User: Which surface of this AcrR family transcriptional regulator from Paraburkholderia does my minibinder cover?

Target: MKHGKHGLIAQAAHRLFQQQGFTATKMAQIASAAGMTAANLYVYFDSKLAILYEVYRSLARHSRRRRELRQCALIEALARRHRRAVPSRAFLNEMEVAVGSVRHAPA

Starting binder: MSPSELFKALSKAKDLEEAIDVLIEFIHSHPNESPEAFVKDFAKVNPKLAEELFKIIKEAEKQ

The two are predicted to dock like this:
Amino acid sequence: MKHGKHGLIAQAAHRLFQQQGFTATKMAQIASAAGMTAANLYVYFDSKLAILYEVYRSLARHSRRRRELRQCALIEALARRHRRAVPSRAFLNEMEVAVGSVRHAPA
Amino acid sequence: MSPSELFKALSKAKDLEEAIDVLIEFIHSHPNESPEAFVKDFAKVNPKLAEELFKIIKEAEKQ
């Protein structure tokens, strides 16, 4: 009962990323696969990169394998650098919320 | 995309943002291959962008 739409969206996106690759996948395709409008999808995620991070965070949490942990850490670091190249404070705050689950959710 | 196609895309990257997009695709599409080795080959083409990518990789390792 504590499941949010974030997990549902991430699962739908993961299948598309596997089928056609990250670059080729569009937000509208993810929204359709998750059974929602693109506008509604943007309530939860600003970009497909944010969704990809959620996918990798979930994989790392479940597997605990060193490879998946490294992949998750690298995706997070790349996402932070991507935002610095085209900075948006609102977007960075949303990514930090998605990542910052160490103890509780202070950014 | 194959590693060869991704290398060509990375070689065309004009800034760090474009290079990051390609590296993300590499990590996702080739999870059993080393991102560091991929960037090492790219360093022969564009050492400045490769160094920026290496900094990110090293930062992620320190987690």

Reply: Mainly through helices 2 and 4, it covers the target's helical stretch from R67 to H82, including hydrophobic L74, I75 and L78, and a patch around F22, T23, L49 and Y56. All structures and outcomes here are model predictions, untested by experiment.

User: So if I introduce D21M into the binder, does binding go down?

Reply: No, predicted binding goes up. This helix 2 position trades a hydrogen bond to target H82 for packing against F22 and H82, whose rings probably suit a nonpolar neighbour. The mutant becomes the parent sequence.

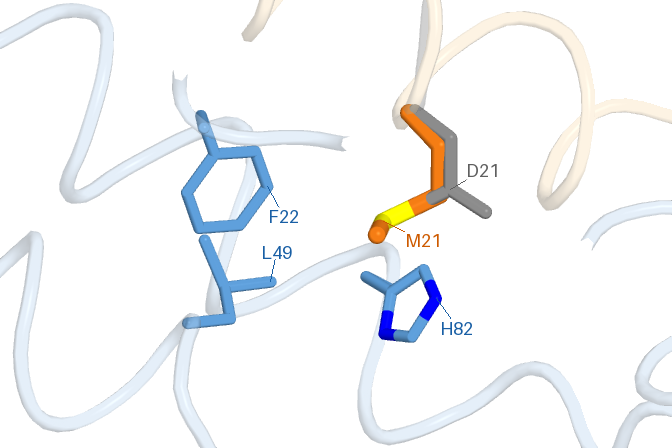
D21M near target F22, L49 and H82, with the old side chain gray, the new one orange and target residues blue. Throughout, dashed lines are the polar contacts of just the one model drawn; the text goes by what most predictions agree on, which may be fewer bonds.

User: Would E52Y help or hurt the interaction?

Reply: Hurt, badly, in the prediction. E52 on helix 4 forms a salt bridge with target R81. The tyrosine mutant cannot be placed reliably, perhaps because the ring fits poorly there.

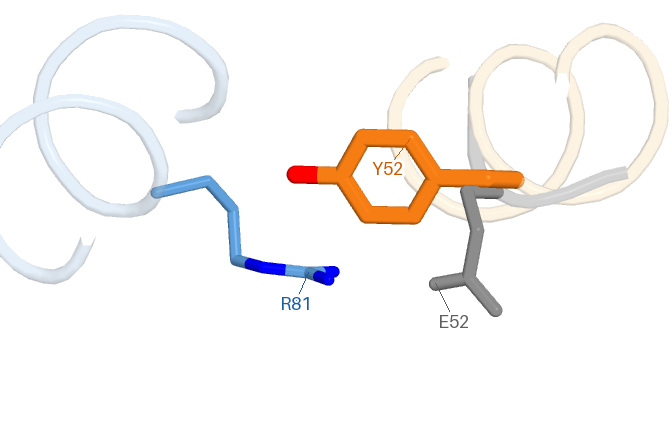
E52Y overlaid on the parent's pose, beside target R81.

User: Would the E25N, A60Y mutant be preferred over the parent sequence?

Reply: No, the parent is predicted to bind far better. Binder E25 hydrogen-bonds to target F22 and T23, while binder A60 rests against target L74. The mutant has no dependable pose; shorter reach, added bulk or both could be responsible.

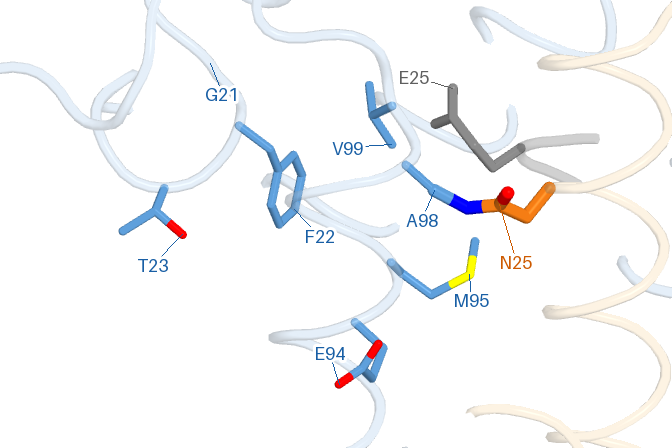
E25N with target residues including G21, F22 and T23.

User: Will I20W let the binder engage the target more strongly?

Reply: No, much less strongly, the model suggests. I20 nestles against target L78, R81 and H82. Tryptophan is probably too large for that space, and no convincing complex emerges.

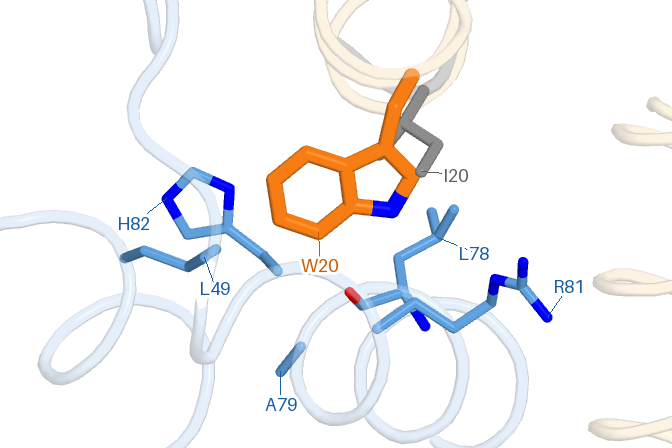
I20W among target L49, L78, A79, R81 and H82.

User: If I introduce L6A, does binding go down?

Reply: Yes, predicted binding drops. Neither residue holds a steady target contact from helix 1, so the effect may come through the binder's own packing. Binder E52 loses its salt bridge to target R81, while binder E61 gains one to target R70.

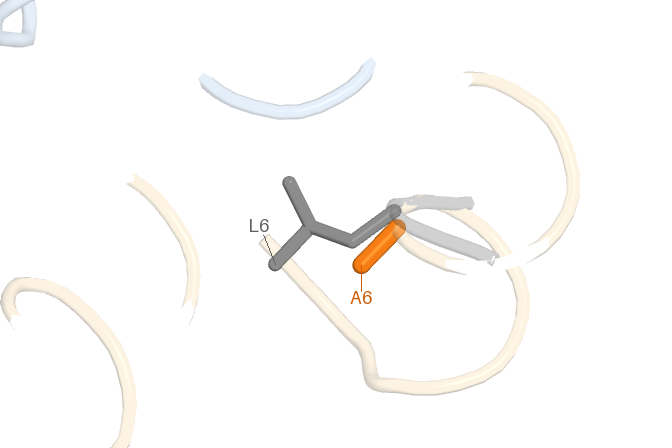
L6A, with no target residue close enough to draw.

User: Would P35E help or hurt?

Reply: It is predicted to hurt. Both side chains touch target L74 from helix 3, and binder E18 and V22 even gain contacts with target S88 and F91, respectively. The contacts don't explain the decline.

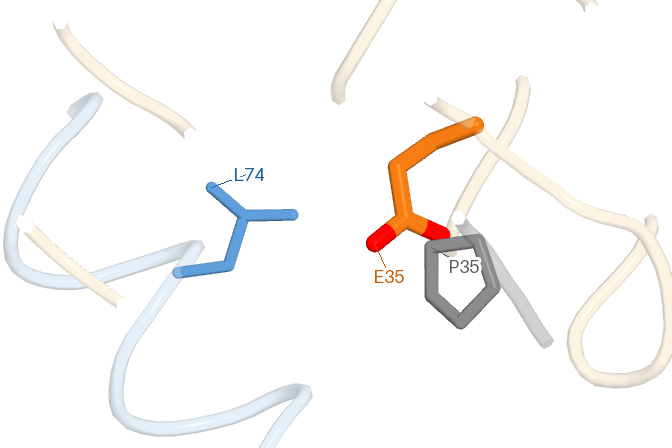
P35E beside target L74.

User: Would E18D with H28Y be preferred over the parent sequence?

Reply: No, the parent binds better in the model. Binder H28 hydrogen-bonds to target Y56 and the F17 backbone; tyrosine instead bonds to target H14 and lies against F17, L52 and Y56. Binder position 18, previously without a steady partner, meets target F91. The new contacts bring no net benefit, and neither substitution can be blamed alone.

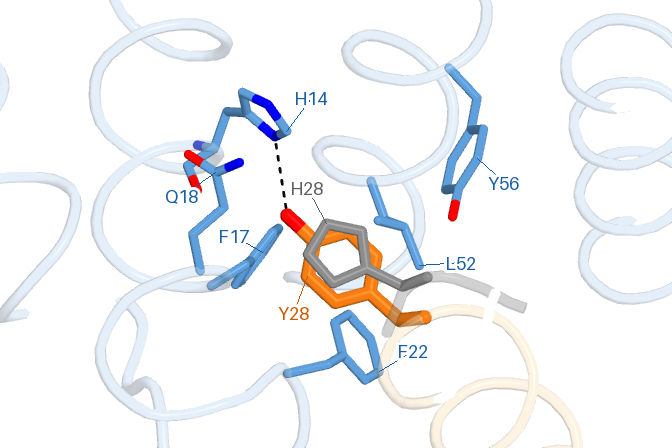
H28Y with target residues including H14, F17, L52 and Y56.

User: Will P31I make the binder engage more strongly?

Reply: No, far weaker binding is expected. The backbone of this loop proline hydrogen-bonds to target Q71, whereas the mutant's placement is uncertain. Proline's rigidity may shape the loop.

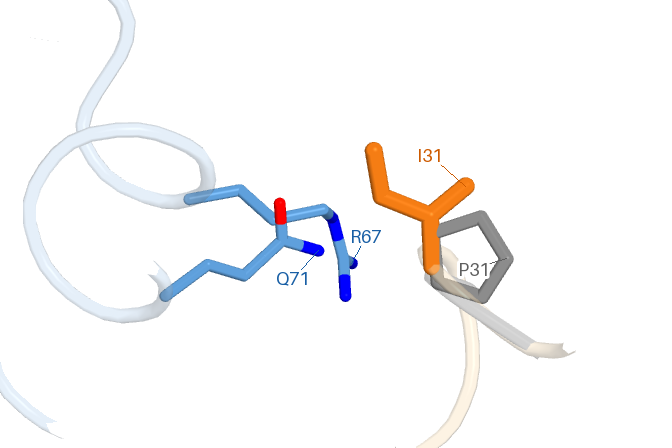
P31I overlaid on the parent's pose, near target R67 and Q71.

User: So with I56R, does binding go down?

Reply: Yes, it drops steeply in the prediction. I56 presses from helix 4 against target A77, L78 and R81. Arginine would bring positive charge into a largely nonpolar spot beside another arginine, plausibly why no reliable pose appears.

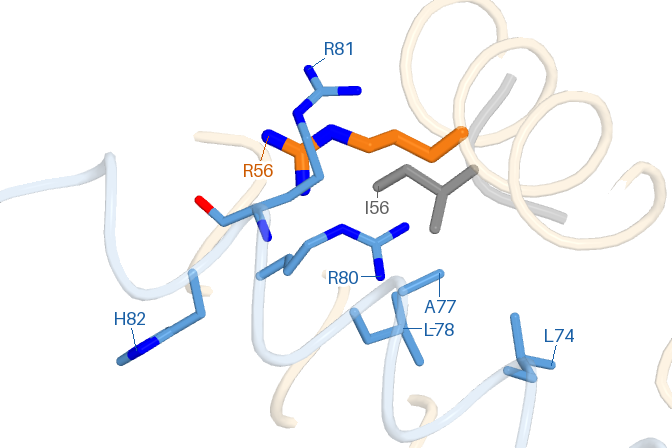
I56R overlaid on the parent's pose, with target residues including A77, L78 and R81.

User: Would N32Y help or hurt the interaction?

Reply: Hurt, according to the model. Binder loop residue N32 only grazes target R67, and the mutant's pose is uncertain, so the contacts offer little explanation.

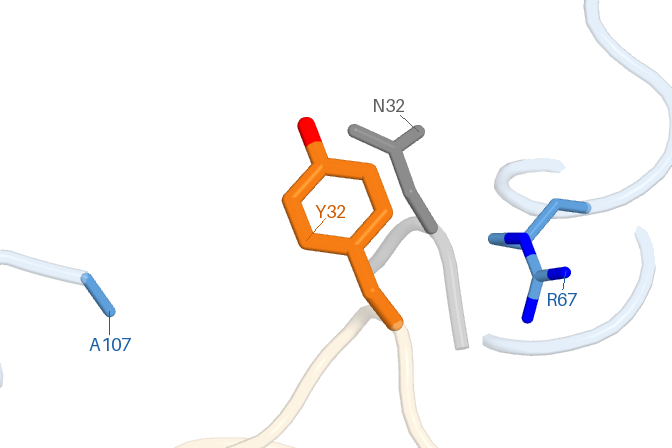
N32Y near target R67 and A107.

User: Would the I27M, N32A mutant be preferred?

Reply: No, the parent sequence is expected to bind far better, and the mutant finds no clear docking position. I27 sits against target L74 and I75, a more substantial contact than binder N32 makes, but the pair doesn't isolate either effect.

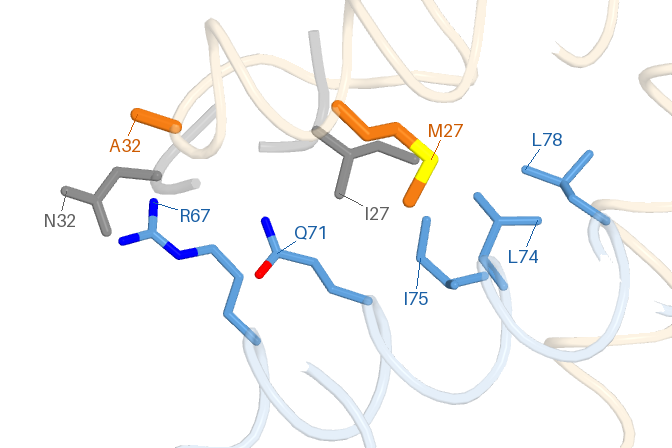
I27M and N32A with target R67, Q71, L74, I75 and L78.

User: Will E52Q with K55E let the binder engage more strongly?

Reply: Yes, more strongly by prediction, and both join the parent sequence. The salt bridge from position 52 to target R81 fades to a glancing contact, so it appears dispensable. Neither residue at binder position 55 makes a steady contact. Reversing its charge might suit this arginine-rich target helix, though the credit cannot be divided.

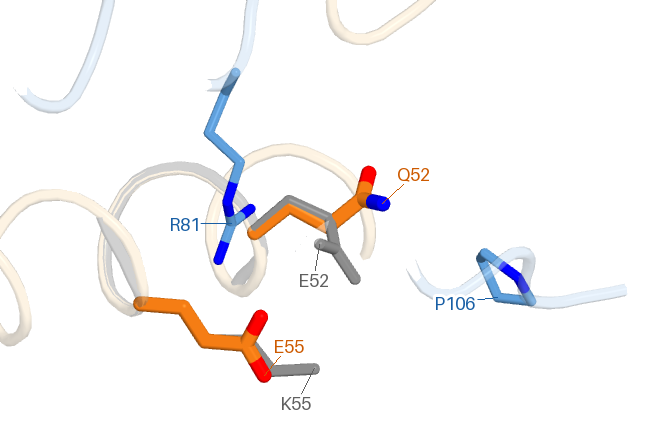
E52Q and K55E with target R81 and P106.

User: If I introduce L16P and E55A, does binding go down?

Reply: Yes, predicted binding falls sharply, leaving no trustworthy pose. L16 only brushes target R81, and binder E55 has no steady partner. Proline may disrupt helix 2, though losing the negative charge could also matter.

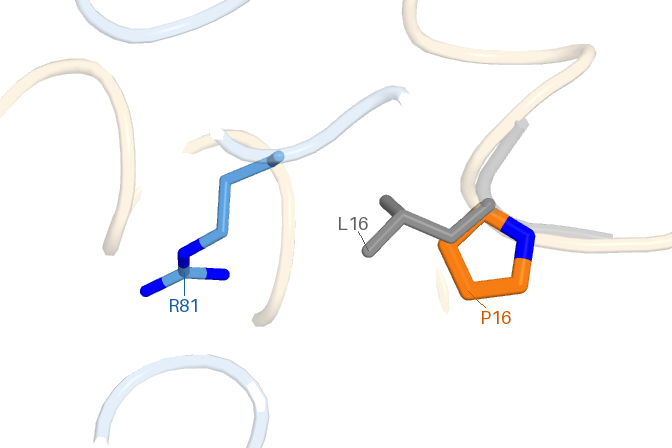
L16P overlaid on the parent's pose, beside target R81.

User: Would E25Q help or hurt?

Reply: Hurt, severely, in the model. E25 hydrogen-bonds to the target backbone at F22 and T23, and to the T23 side chain. Glutamine has similar reach yet yields no settled pose, suggesting that this target loop needs the charged carboxylate.

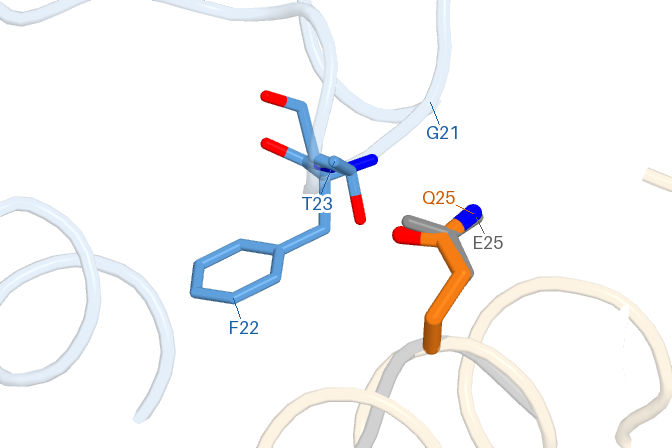
E25Q overlaid on the parent's pose, by target G21, F22 and T23.

User: Would P31L be preferred over the parent sequence?

Reply: No, the parent's predicted binding is far better. Proline now only skims target R67 and Q71, as does leucine, so contacts don't account for the gap. As with P31I, loop shape may be the issue.

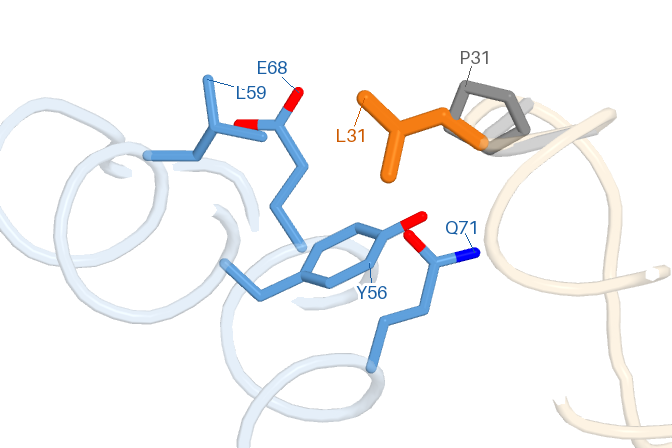
P31L with target Y56, L59, E68 and Q71.

User: Will I24W with I27Y strengthen engagement?

Reply: No, it is predicted to weaken greatly. I24 meets target F22, L49, I75 and L78, while binder I27 meets target Q71, L74 and I75. Two large rings probably overcrowd this face of helix 2, and no credible complex results.

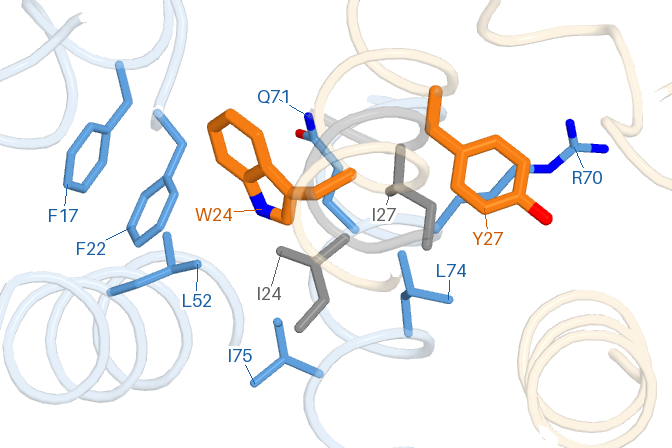
I24W and I27Y with target residues including F22, Q71, L74 and I75.

User: So if I introduce I24A, does binding go down?

Reply: No, predicted binding rises greatly, and this becomes the parent sequence. Of isoleucine's partners, alanine keeps only target F22. Binder M21 shifts from target H82 to K48 and L49, and binder M1 reaches target T23, although binder H28 loses its bond to target F17. The smaller side chain may let helix 2 seat better.

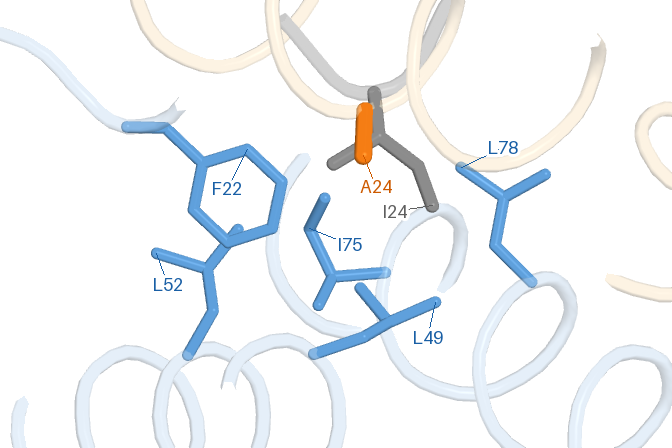
I24A among target F22, L49, L52, I75 and L78.

User: Would M21D help or hurt now?

Reply: Hurt, heavily, by prediction. Methionine lies against target F22, K48 and L49, whereas aspartate makes only faint contacts, and binder M1 loses target T23. This again suggests that position 21 benefits from nonpolar packing.

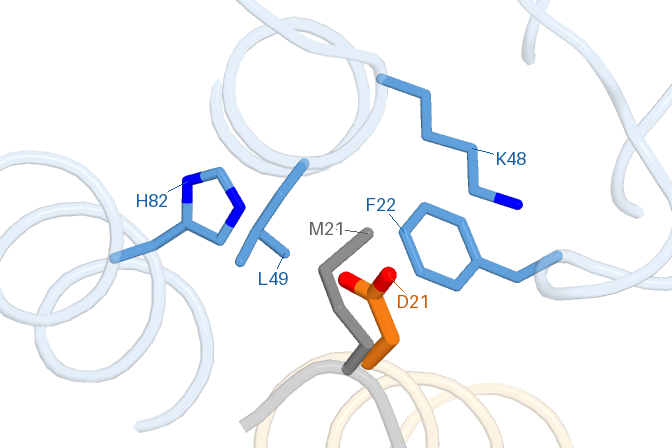
M21D near target F22, K48, L49 and H82.

User: Would I27M alone be preferred over the parent sequence?

Reply: No, the parent is modelled to bind far better. Isoleucine contacts target Q71, L74 and I75, and its backbone hydrogen-bonds to Q71. Methionine keeps only L74 of these and picks up target R70. A compact, branched shape seems to matter beyond hydrophobicity.

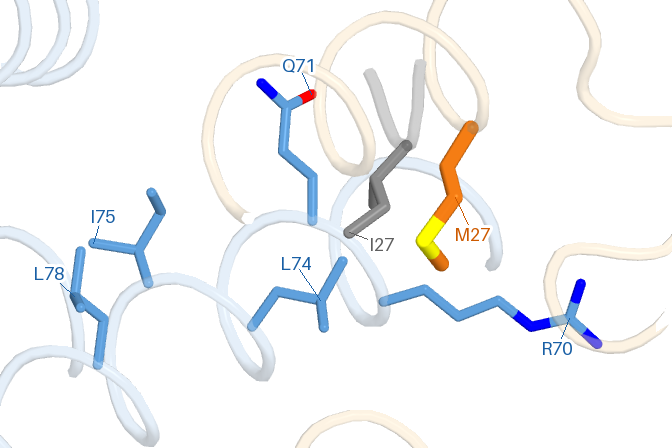
I27M with target R70, Q71, L74, I75 and L78.

User: Where does that leave the design?

Reply: The best design carries D21M, I24A, E52Q and K55E. It is predicted to bind far better than the start, with a confidently modelled interface.

Final binder: MSPSELFKALSKAKDLEEAIMVLAEFIHSHPNESPEAFVKDFAKVNPKLAEQLFEIIKEAEKQ

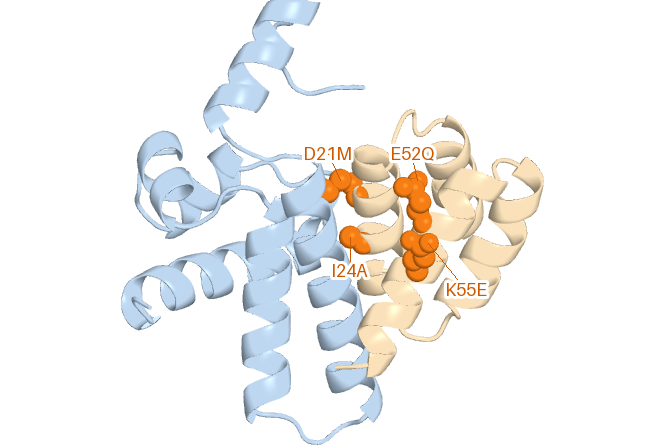
The final complex, with the target pale blue, the binder pale orange and the substituted side chains as orange spheres.

User: What does this target want from a binder?

Reply: The predictions favor a closely fitted nonpolar face: binder I20, I27 and I56 against the target helix bearing L74 and L78, with methionine at binder position 21 and a small alanine at 24 beside target F22. They also favor glutamate at 25 for the target's F22 and T23 loop, and proline at 31 in the binder's loop. Binder Q52 and E55 are favored as a pair, with E55 forming a salt bridge to target R81 in the final complex, where binder H28 retains its hydrogen bond to target Y56.

They disfavor large aromatics in the binder's packed face, methionine at 27, aspartate at 21, arginine at 56 and a neutral amide at 25. Substitutions that may disturb the binder's own fold also fare poorly, even away from the interface.